# Fitting a nanobody to a plasmid stabilization protein

The surface this nanobody covers is mostly helical, with a strand alongside, and pairs an aromatic, hydrophobic patch with a polar stretch. It belongs to a plasmid stabilization protein from unclassified Elusimicrobiota.

Target: MRIRYLTSFTRTFEYLSQQEQTKTADTISELVNFLDKKTHPSKGLGVKKLRKNLYEVRVNIKTRILFKILPDLIAFVIIGSHDEIKRYLNNL

Starting binder: QVQLVESGGGLVRTGGSLRLSCAASGSKTRILLAKWYRQAPGLQREWIATILYPVVPFYASSVEGRFTGSRENEETVYLYLNNLEPEDTAVYYCEVFRDGSGNKYWGQGTQVTVSS

Computed backbone of the complex, before any changes:
Amino acid sequence: MRIRYLTSFTRTFEYLSQQEQTKTADTISELVNFLDKKTHPSKGLGVKKLRKNLYEVRVNIKTRILFKILPDLIAFVIIGSHDEIKRYLNNL
Amino acid sequence: QVQLVESGGGLVRTGGSLRLSCAASGSKTRILLAKWYRQAPGLQREWIATILYPVVPFYASSVEGRFTGSRENEETVYLYLNNLEPEDTAVYYCEVFRDGSGNKYWGQGTQVTVSS
């Protein structure tokens, strides 16, 4: 399974605090292990489907990652709050 | 407690290649997130690569296509520098985070010198 980080993701990632970056990295690690190996996450990974091929995963109470699952590819799209992700989706 | 060691620098001619490494010395260190930076004399430190699990890094535009980051295991990351130019001369640093706490670790850097 291939992974791609879109420019919108890297831009939002780089503006996160160091602590939030490490929490985001930890969340991505668990998500990819779950999707690639189908292992059960020990932490109760908070994944929700938003529409076809489009999902979010929770990093903490205020921060989420929007990602796509496509054939043989996971594309990370943006990091943001609930409202920021909602605005992104409304402008698709 | 944790000591990171960057290594693999040296003197190389234009067009040459080097492999930098960043590894824990002493205590074991799981690398959750690694970032490579470089600092040339008289300039500010420049971000050049981020190695985010899984092992698909992303890069600054100035080095994209020439530098490749990778992870050997949970304790060691590499940066392959290809098609080196004199402008790549700098001290290269690895910044490492072990967990979600945000605590970071640095080494002393490794010097890369590219001669024309």
């Amino acid at each position: 399974m291939r992974i791609r980080y879109l420019t919108s993701f890297t831009r939002t990632f780089e503006y996160l605090s160091q602590q939030e970056q490490t929490k985001t990295a930890d969340t991505i690690s668990e998500l990819v292990n779950f999707l690639d190996k189908k292992t059960h996450p020990s932490k109760g990974l908070g994944v929700k489907k938003l529409r076809k091929n489009l999902y979010e995963v929770r990093v903490n109470i205020k921060t989420r990652i929007l990602f796509k699952i496509l054939p043989d590819l996971i594309a990370f799209v943006i990091i943001g709050s609930h409202d920021e992700i909602k605005r992104y989706l409304n402008n698709l | 407690q944790v000591q990171l060691v960057e290594s693999g620098g040296g003197l190389v001619r234009t067009g040459g290649s080097l492999r930098l490494s960043c590894a824990a010395s002493g205590s074991k260190t799981r690398i959750l997130l690694a970032k490579w930076y470089r600092q040339a004399p008289g300039l500010q430190r420049e971000w050049i690569a981020t190695i985010l699990y899984p092992v698909v890094p992303f890069y600054a535009s100035s080095v994209e296509g020439r530098f490749t980051g990778s992870r050997e295991n949970e304790e060691t990351v590499y940066l392959y520098l290809n098609n080196l130019e004199p402008e790549d001369t700098a001290v290269y640093y690895c910044e490492v985070f072990r967990d979600g706490s945000g605590n970071k670790y640095w080494g002393q850097g490794t010097q890369v010198t590219v001669s024309s």

Every structure and binding effect here is computed, not measured. Numbering is sequential along each chain, with no antibody scheme.

Initially, the binder's CDR2 loop sets Leu52 and Phe58 against target Tyr5 and Phe13, while CDR1 and CDR3 mainly meet the target helix from Gln18 to Asp26. All replacements are in the binder, each candidate builds on the best design so far, and only improvements carry forward.

## Candidate 1

Problem: Would ordering Leu32→Ala, Leu33→Thr and Phe97→Leu give us a better binder?

Solution: No, a worse one is predicted, with no reliable placement. The original side chains cover target Phe13, Gln21, Thr22 and their neighbours, so smaller ones probably bury less surface.

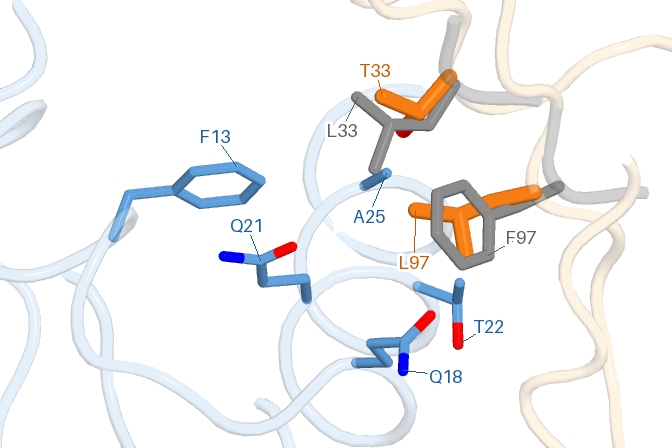
Leu33→Thr and Phe97→Leu, overlaid on the earlier pose, with old side chains gray, new ones orange and target residues, including Gln21 and Thr22, blue. Only one of the repeated predictions is pictured each time, with dashes for its possible hydrogen bonds; the text counts only contacts that most of the models share.

## Candidate 2

Problem: Would Lys35→His, Tyr53→Gly and Pro54→Leu make a stronger or weaker candidate?

Solution: Weaker, by prediction, and its pose is uncertain. Possibly the lysine's hydrogen bond to target Gln21 is lost, or gaining glycine and losing proline loosens CDR2 near target Val32.

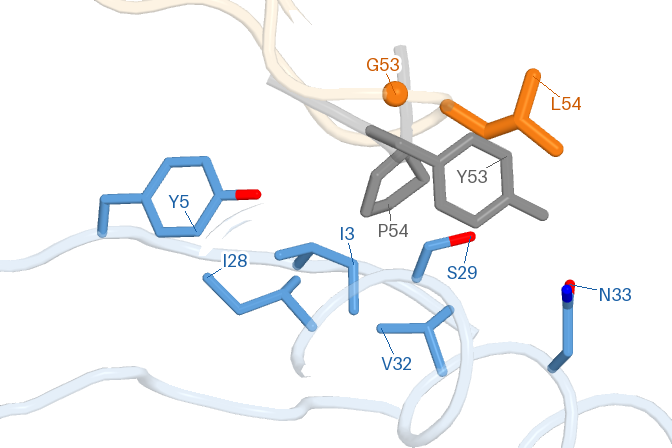
Pro54→Leu and Tyr53→Gly, overlaid on the earlier pose near target Ser29 and Val32.

## Candidate 3

Problem: Do Tyr53→His, Phe58→Met and Gly102→Ser make the binder stick better?

Solution: No, predicted binding stays roughly where it was. Methionine keeps the hydrophobic contact with target Tyr5 and Phe13. The binder shifts, and a salt bridge from its Lys35 to target Glu14 may offset position 102's lost backbone bond to target Thr22.

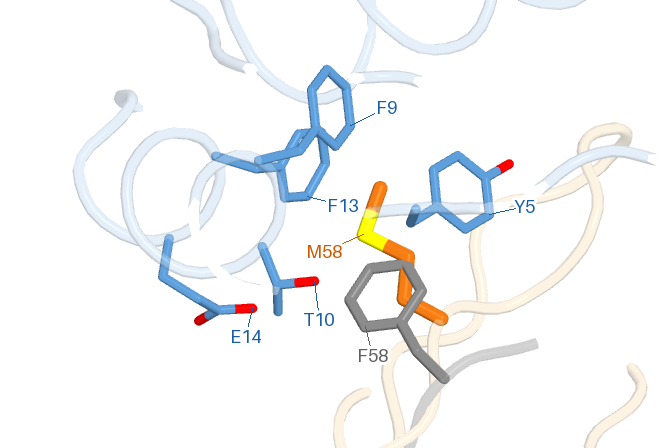
Phe58→Met beside target Tyr5, Phe9 and Phe13.

## Candidate 4

Problem: Are Val56→Ile, Phe97→Tyr and Asp99→Ser deleterious to binding?

Solution: No, they are predicted to be highly advantageous, and all carry forward. Tyrosine still rests on target Thr22 and adds a hydrogen bond to target Asp26, while binder Lys104 gains one to target Gln18. Removing the aspartate may also ease charge repulsion. Ile56 only grazes the target, but no replacement is tested alone.

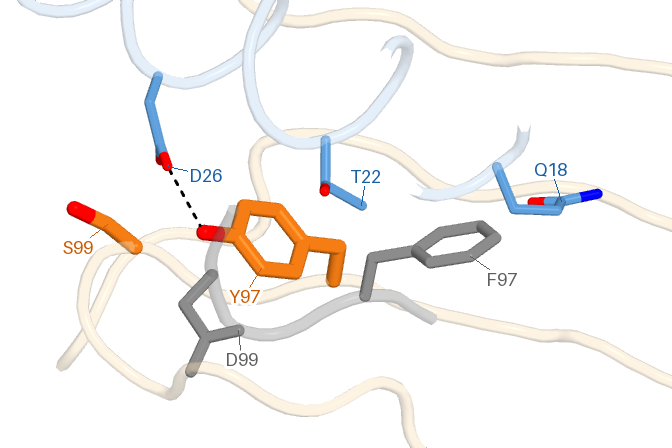
Phe97→Tyr and Asp99→Ser beside target Thr22 and Asp26.

## Candidate 5

Problem: Would Leu32→Asn, Pro54→Ser and Val55→His give us a better binder than we have now?

Solution: No, we expect a worse one. Asparagine trades helix packing for a hydrogen bond to target Asp26, and binder positions 54 and 55 let go of target Ile3. New polar contacts to target Glu14 apparently cannot compensate.

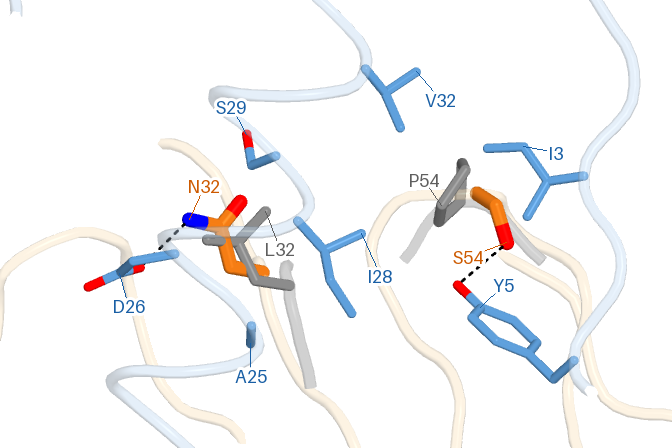
Leu32→Asn and Pro54→Ser beside target Ile3 and Asp26.

## Candidate 6

Problem: Is a candidate with Arg30→Ser, Leu52→Phe and Tyr97→Phe stronger or weaker?

Solution: Far weaker in the model, with no dependable pose. The leucine nestles among target Tyr5, Phe9, Phe13, Ala25 and Ile28, where a ring may be too bulky. Position 97 also loses its hydrogen-bonding hydroxyl.

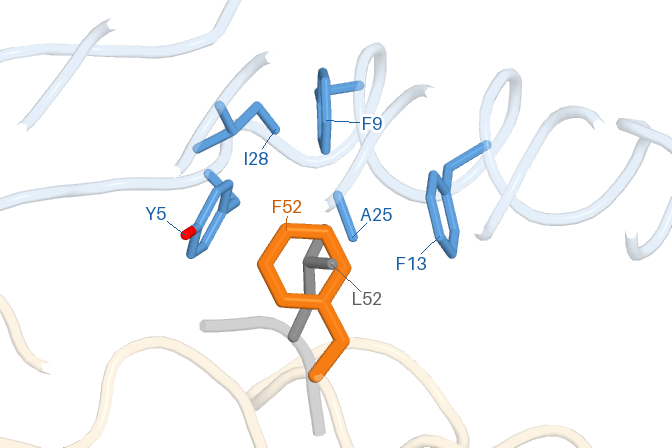
Leu52→Phe among target Tyr5, Phe13 and Ile28.

## Candidate 7

Problem: Do Tyr59→Thr, Tyr97→Trp and Lys104→Arg improve the binder's hold?

Solution: No, they make predicted binding worse. Tryptophan touches target Thr22 but loses the hydrogen bond to target Asp26, and arginine loses the one to target Gln18. Similar chemistry seemingly cannot stand in for matching geometry.

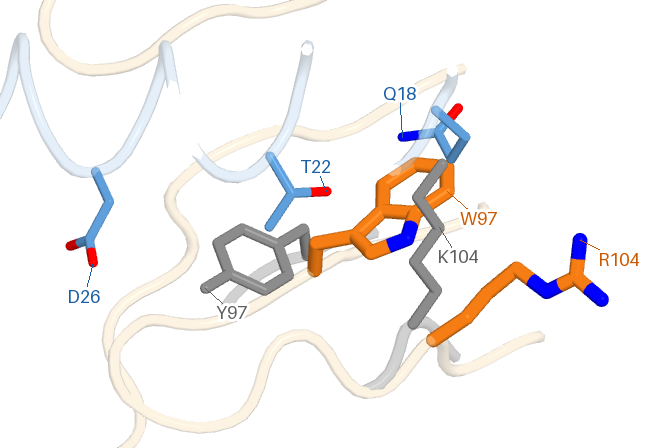
Tyr97→Trp and Lys104→Arg beside target Gln18 and Asp26.

## Candidate 8

Problem: Do Leu32→Asn, Pro54→Asn and Tyr97→Phe harm binding?

Solution: No, the computed effect is neutral. Binder Asn32 now supplies a hydrogen bond to target Asp26, and binder Tyr53 gains packing against target Ile3 and Ile28, plausibly covering for the missing hydroxyl.

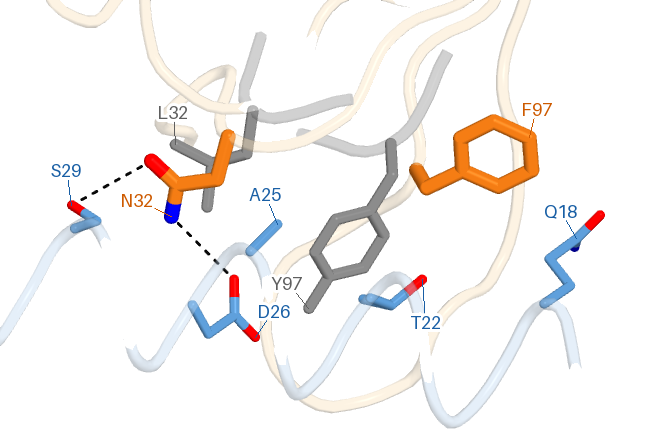
Leu32→Asn and Tyr97→Phe beside target Gln18 and Asp26.

## Candidate 9

Problem: Would ordering Leu32→Gln, Leu52→Val and Phe58→Thr get us a better binder?

Solution: No, a far worse one is predicted, and it cannot be placed with confidence. Shorter or more polar side chains probably weaken packing on both the target's aromatic patch and its helix around Ala25.

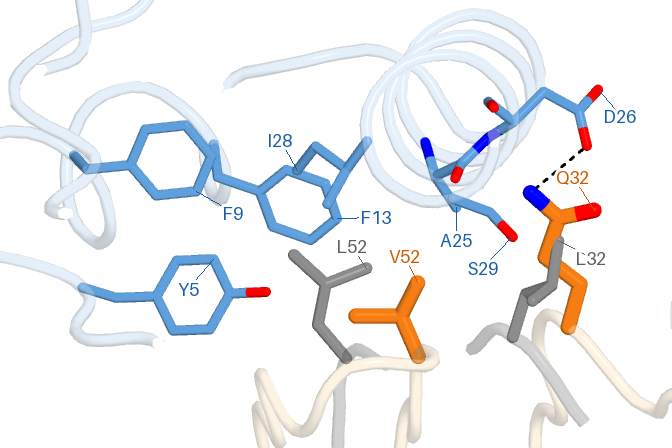
Leu32→Gln and Leu52→Val beside target Phe13 and Ala25.

## Candidate 10

Problem: Would Pro54→Ser, Pro57→Ile and Gly102→Asp strengthen or weaken the candidate?

Solution: They strengthen predicted binding greatly, and all carry forward. Where Pro57 makes no lasting contact, isoleucine lies against target Tyr5, Phe9, Thr10 and Phe13, a natural match for a branched hydrocarbon. The other new residues only brush the target, so isoleucine is a plausible contributor, though untested alone. The pose also shifts: binder Arg30 forms a salt bridge with target Asp26, and the backbone bond to target Tyr5 passes from binder Tyr53 to Leu52.

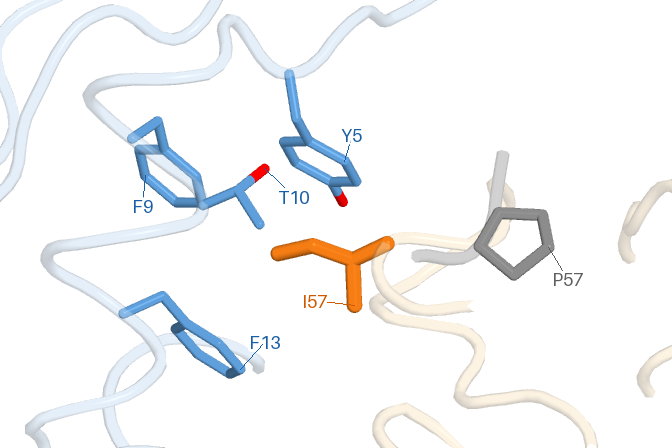
Pro57→Ile beside target Tyr5, Phe9, Thr10 and Phe13.

## Candidate 11

Problem: Does the binder stick better with Leu33→Tyr, Phe58→Ser and Ser99→Leu?

Solution: No, modelled binding is much worse. Serine gives up most of the ring's packing on target Thr10, Phe13 and Glu14, and leucine drops a hydrogen bond to target Asp26. The tyrosine's new bond to target Thr22 seems insufficient recompense.

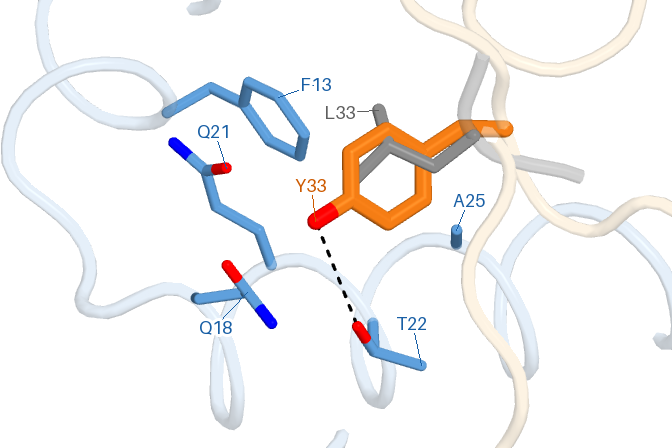
Leu33→Tyr beside target Gln21, Thr22 and Ala25.

## Candidate 12

Problem: Are Leu52→Asn, Tyr53→Phe and Tyr97→Phe deleterious?

Solution: Yes, severely so in prediction, and no trustworthy pose emerges. Burying a polar amide in the leucine's hydrophobic seat is probably costly, though the lost hydroxyls may contribute.

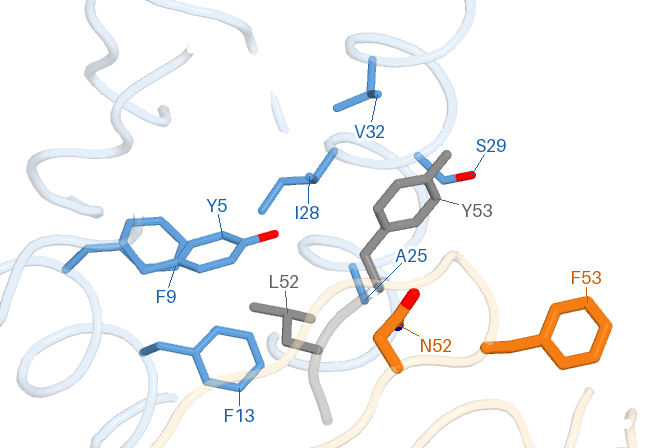
Leu52→Asn and Tyr53→Phe beside target Phe13, Ile28 and Val32.

## Candidate 13

Problem: Would Leu52→Ser, Tyr53→Ser and Tyr97→Phe yield a better binder?

Solution: No, a far worse one is expected, with its placement unresolved. Binder Tyr53 covers target Ile3, Ile28, Ser29 and Val32; small polar serines presumably fill neither that space nor the leucine's.

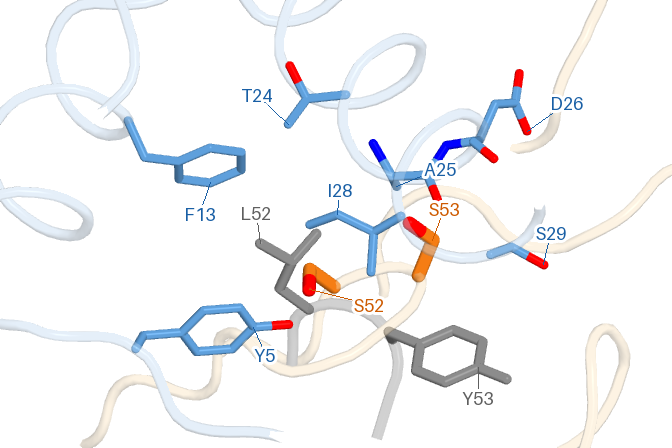
Leu52→Ser and Tyr53→Ser, overlaid on the earlier pose near target Tyr5 and Ile28.

## Candidate 14

Problem: Do Leu33→Val, Leu52→Ile and Ser101→Ile make a stronger or weaker candidate?

Solution: Much weaker, as computed, with no convincing pose. Valine and isoleucine branch closer to the backbone than leucine, so they may fit poorly against target Gln21 and the aromatic patch, respectively.

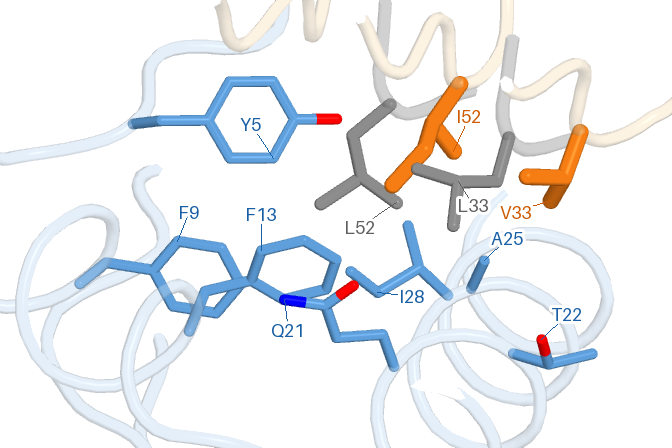
Leu52→Ile and Leu33→Val beside target Phe13 and Gln21.

## Candidate 15

Problem: Do Tyr53→Leu, Val55→Thr and Arg98→Met help the binder stick?

Solution: No, predicted binding falls sharply, and the arrangement is uncertain. Removing the ring and making the valine's position polar probably weakens the hydrophobic cover over target Ile3.

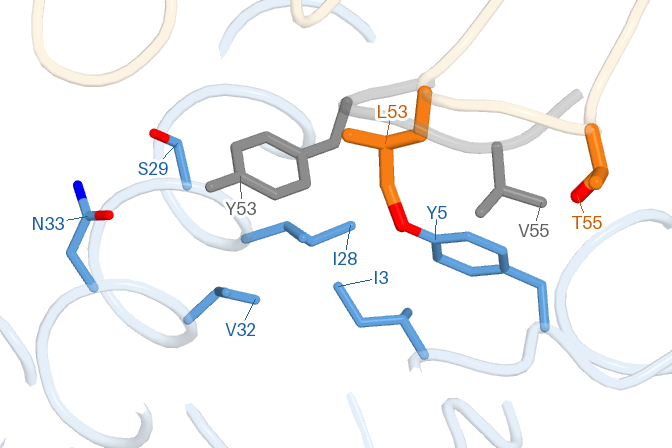
Tyr53→Leu and Val55→Thr beside target Ile3, Tyr5 and Val32.

## Candidate 16

Problem: Are Tyr97→Trp, Gly100→Ser and Ser101→Tyr detrimental to binding?

Solution: Yes, they are predicted to be. Target Thr22 loses both the ring's packing and the glycine's backbone hydrogen bond. CDR1 also sheds contacts, suggesting that a bulkier CDR3 unsettles its neighbour.

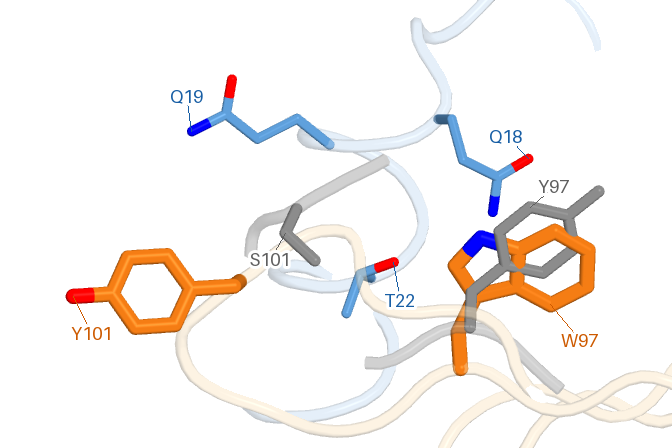
Tyr97→Trp and Ser101→Tyr beside target Gln18 and Thr22.

## Candidate 17

Problem: Would ordering Leu33→Phe, Leu52→Ile and Arg98→Tyr give us a better binder?

Solution: No, the prediction is far worse. Isoleucine keeps the backbone bond to target Tyr5 but no longer reaches target Phe9 or Ile28, and binder Lys35 loses its bond to target Gln18. Phenylalanine's added contact with target Ala25 apparently cannot make up the difference.

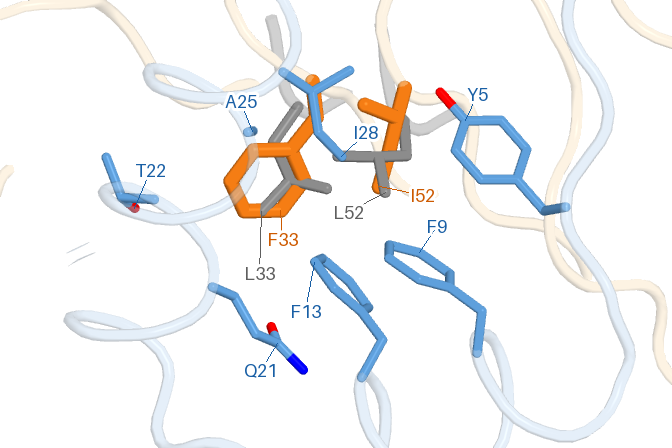
Leu52→Ile and Leu33→Phe beside target Phe9, Ala25 and Ile28.

## What the predictions favor

The best design overall is candidate 10, predicted to bind far better than the start. It carries Pro54→Ser, Val56→Ile, Pro57→Ile, Phe97→Tyr, Asp99→Ser and Gly102→Asp.

Final binder: QVQLVESGGGLVRTGGSLRLSCAASGSKTRILLAKWYRQAPGLQREWIATILYSVIIFYASSVEGRFTGSRENEETVYLYLNNLEPEDTAVYYCEVYRSGSDNKYWGQGTQVTVSS

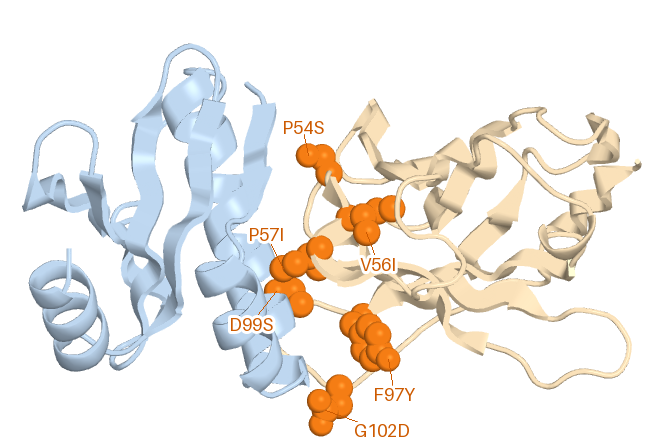
The final complex, with the target pale blue, the binder pale orange and side chains that differ from the start as orange spheres.

The predictions favor a hydrophobic CDR2: Leu52 at the centre, aliphatic Ile57 and a large nonpolar residue at 58 on the aromatic patch, and Tyr53 and Val55 over target Ile3. Every candidate replacing Leu52 fares far worse, although each carries other replacements too.

Along the polar helix, they favor binder leucines at 32 and 33, tyrosine at 97 (phenylalanine is tolerated in one combination), glycine at 100, and partners for target Asp26, such as binder Arg30 and Ser99. They argue against tryptophan at 97, against reshaping Leu52, and against small polar residues at the main CDR2 packing positions.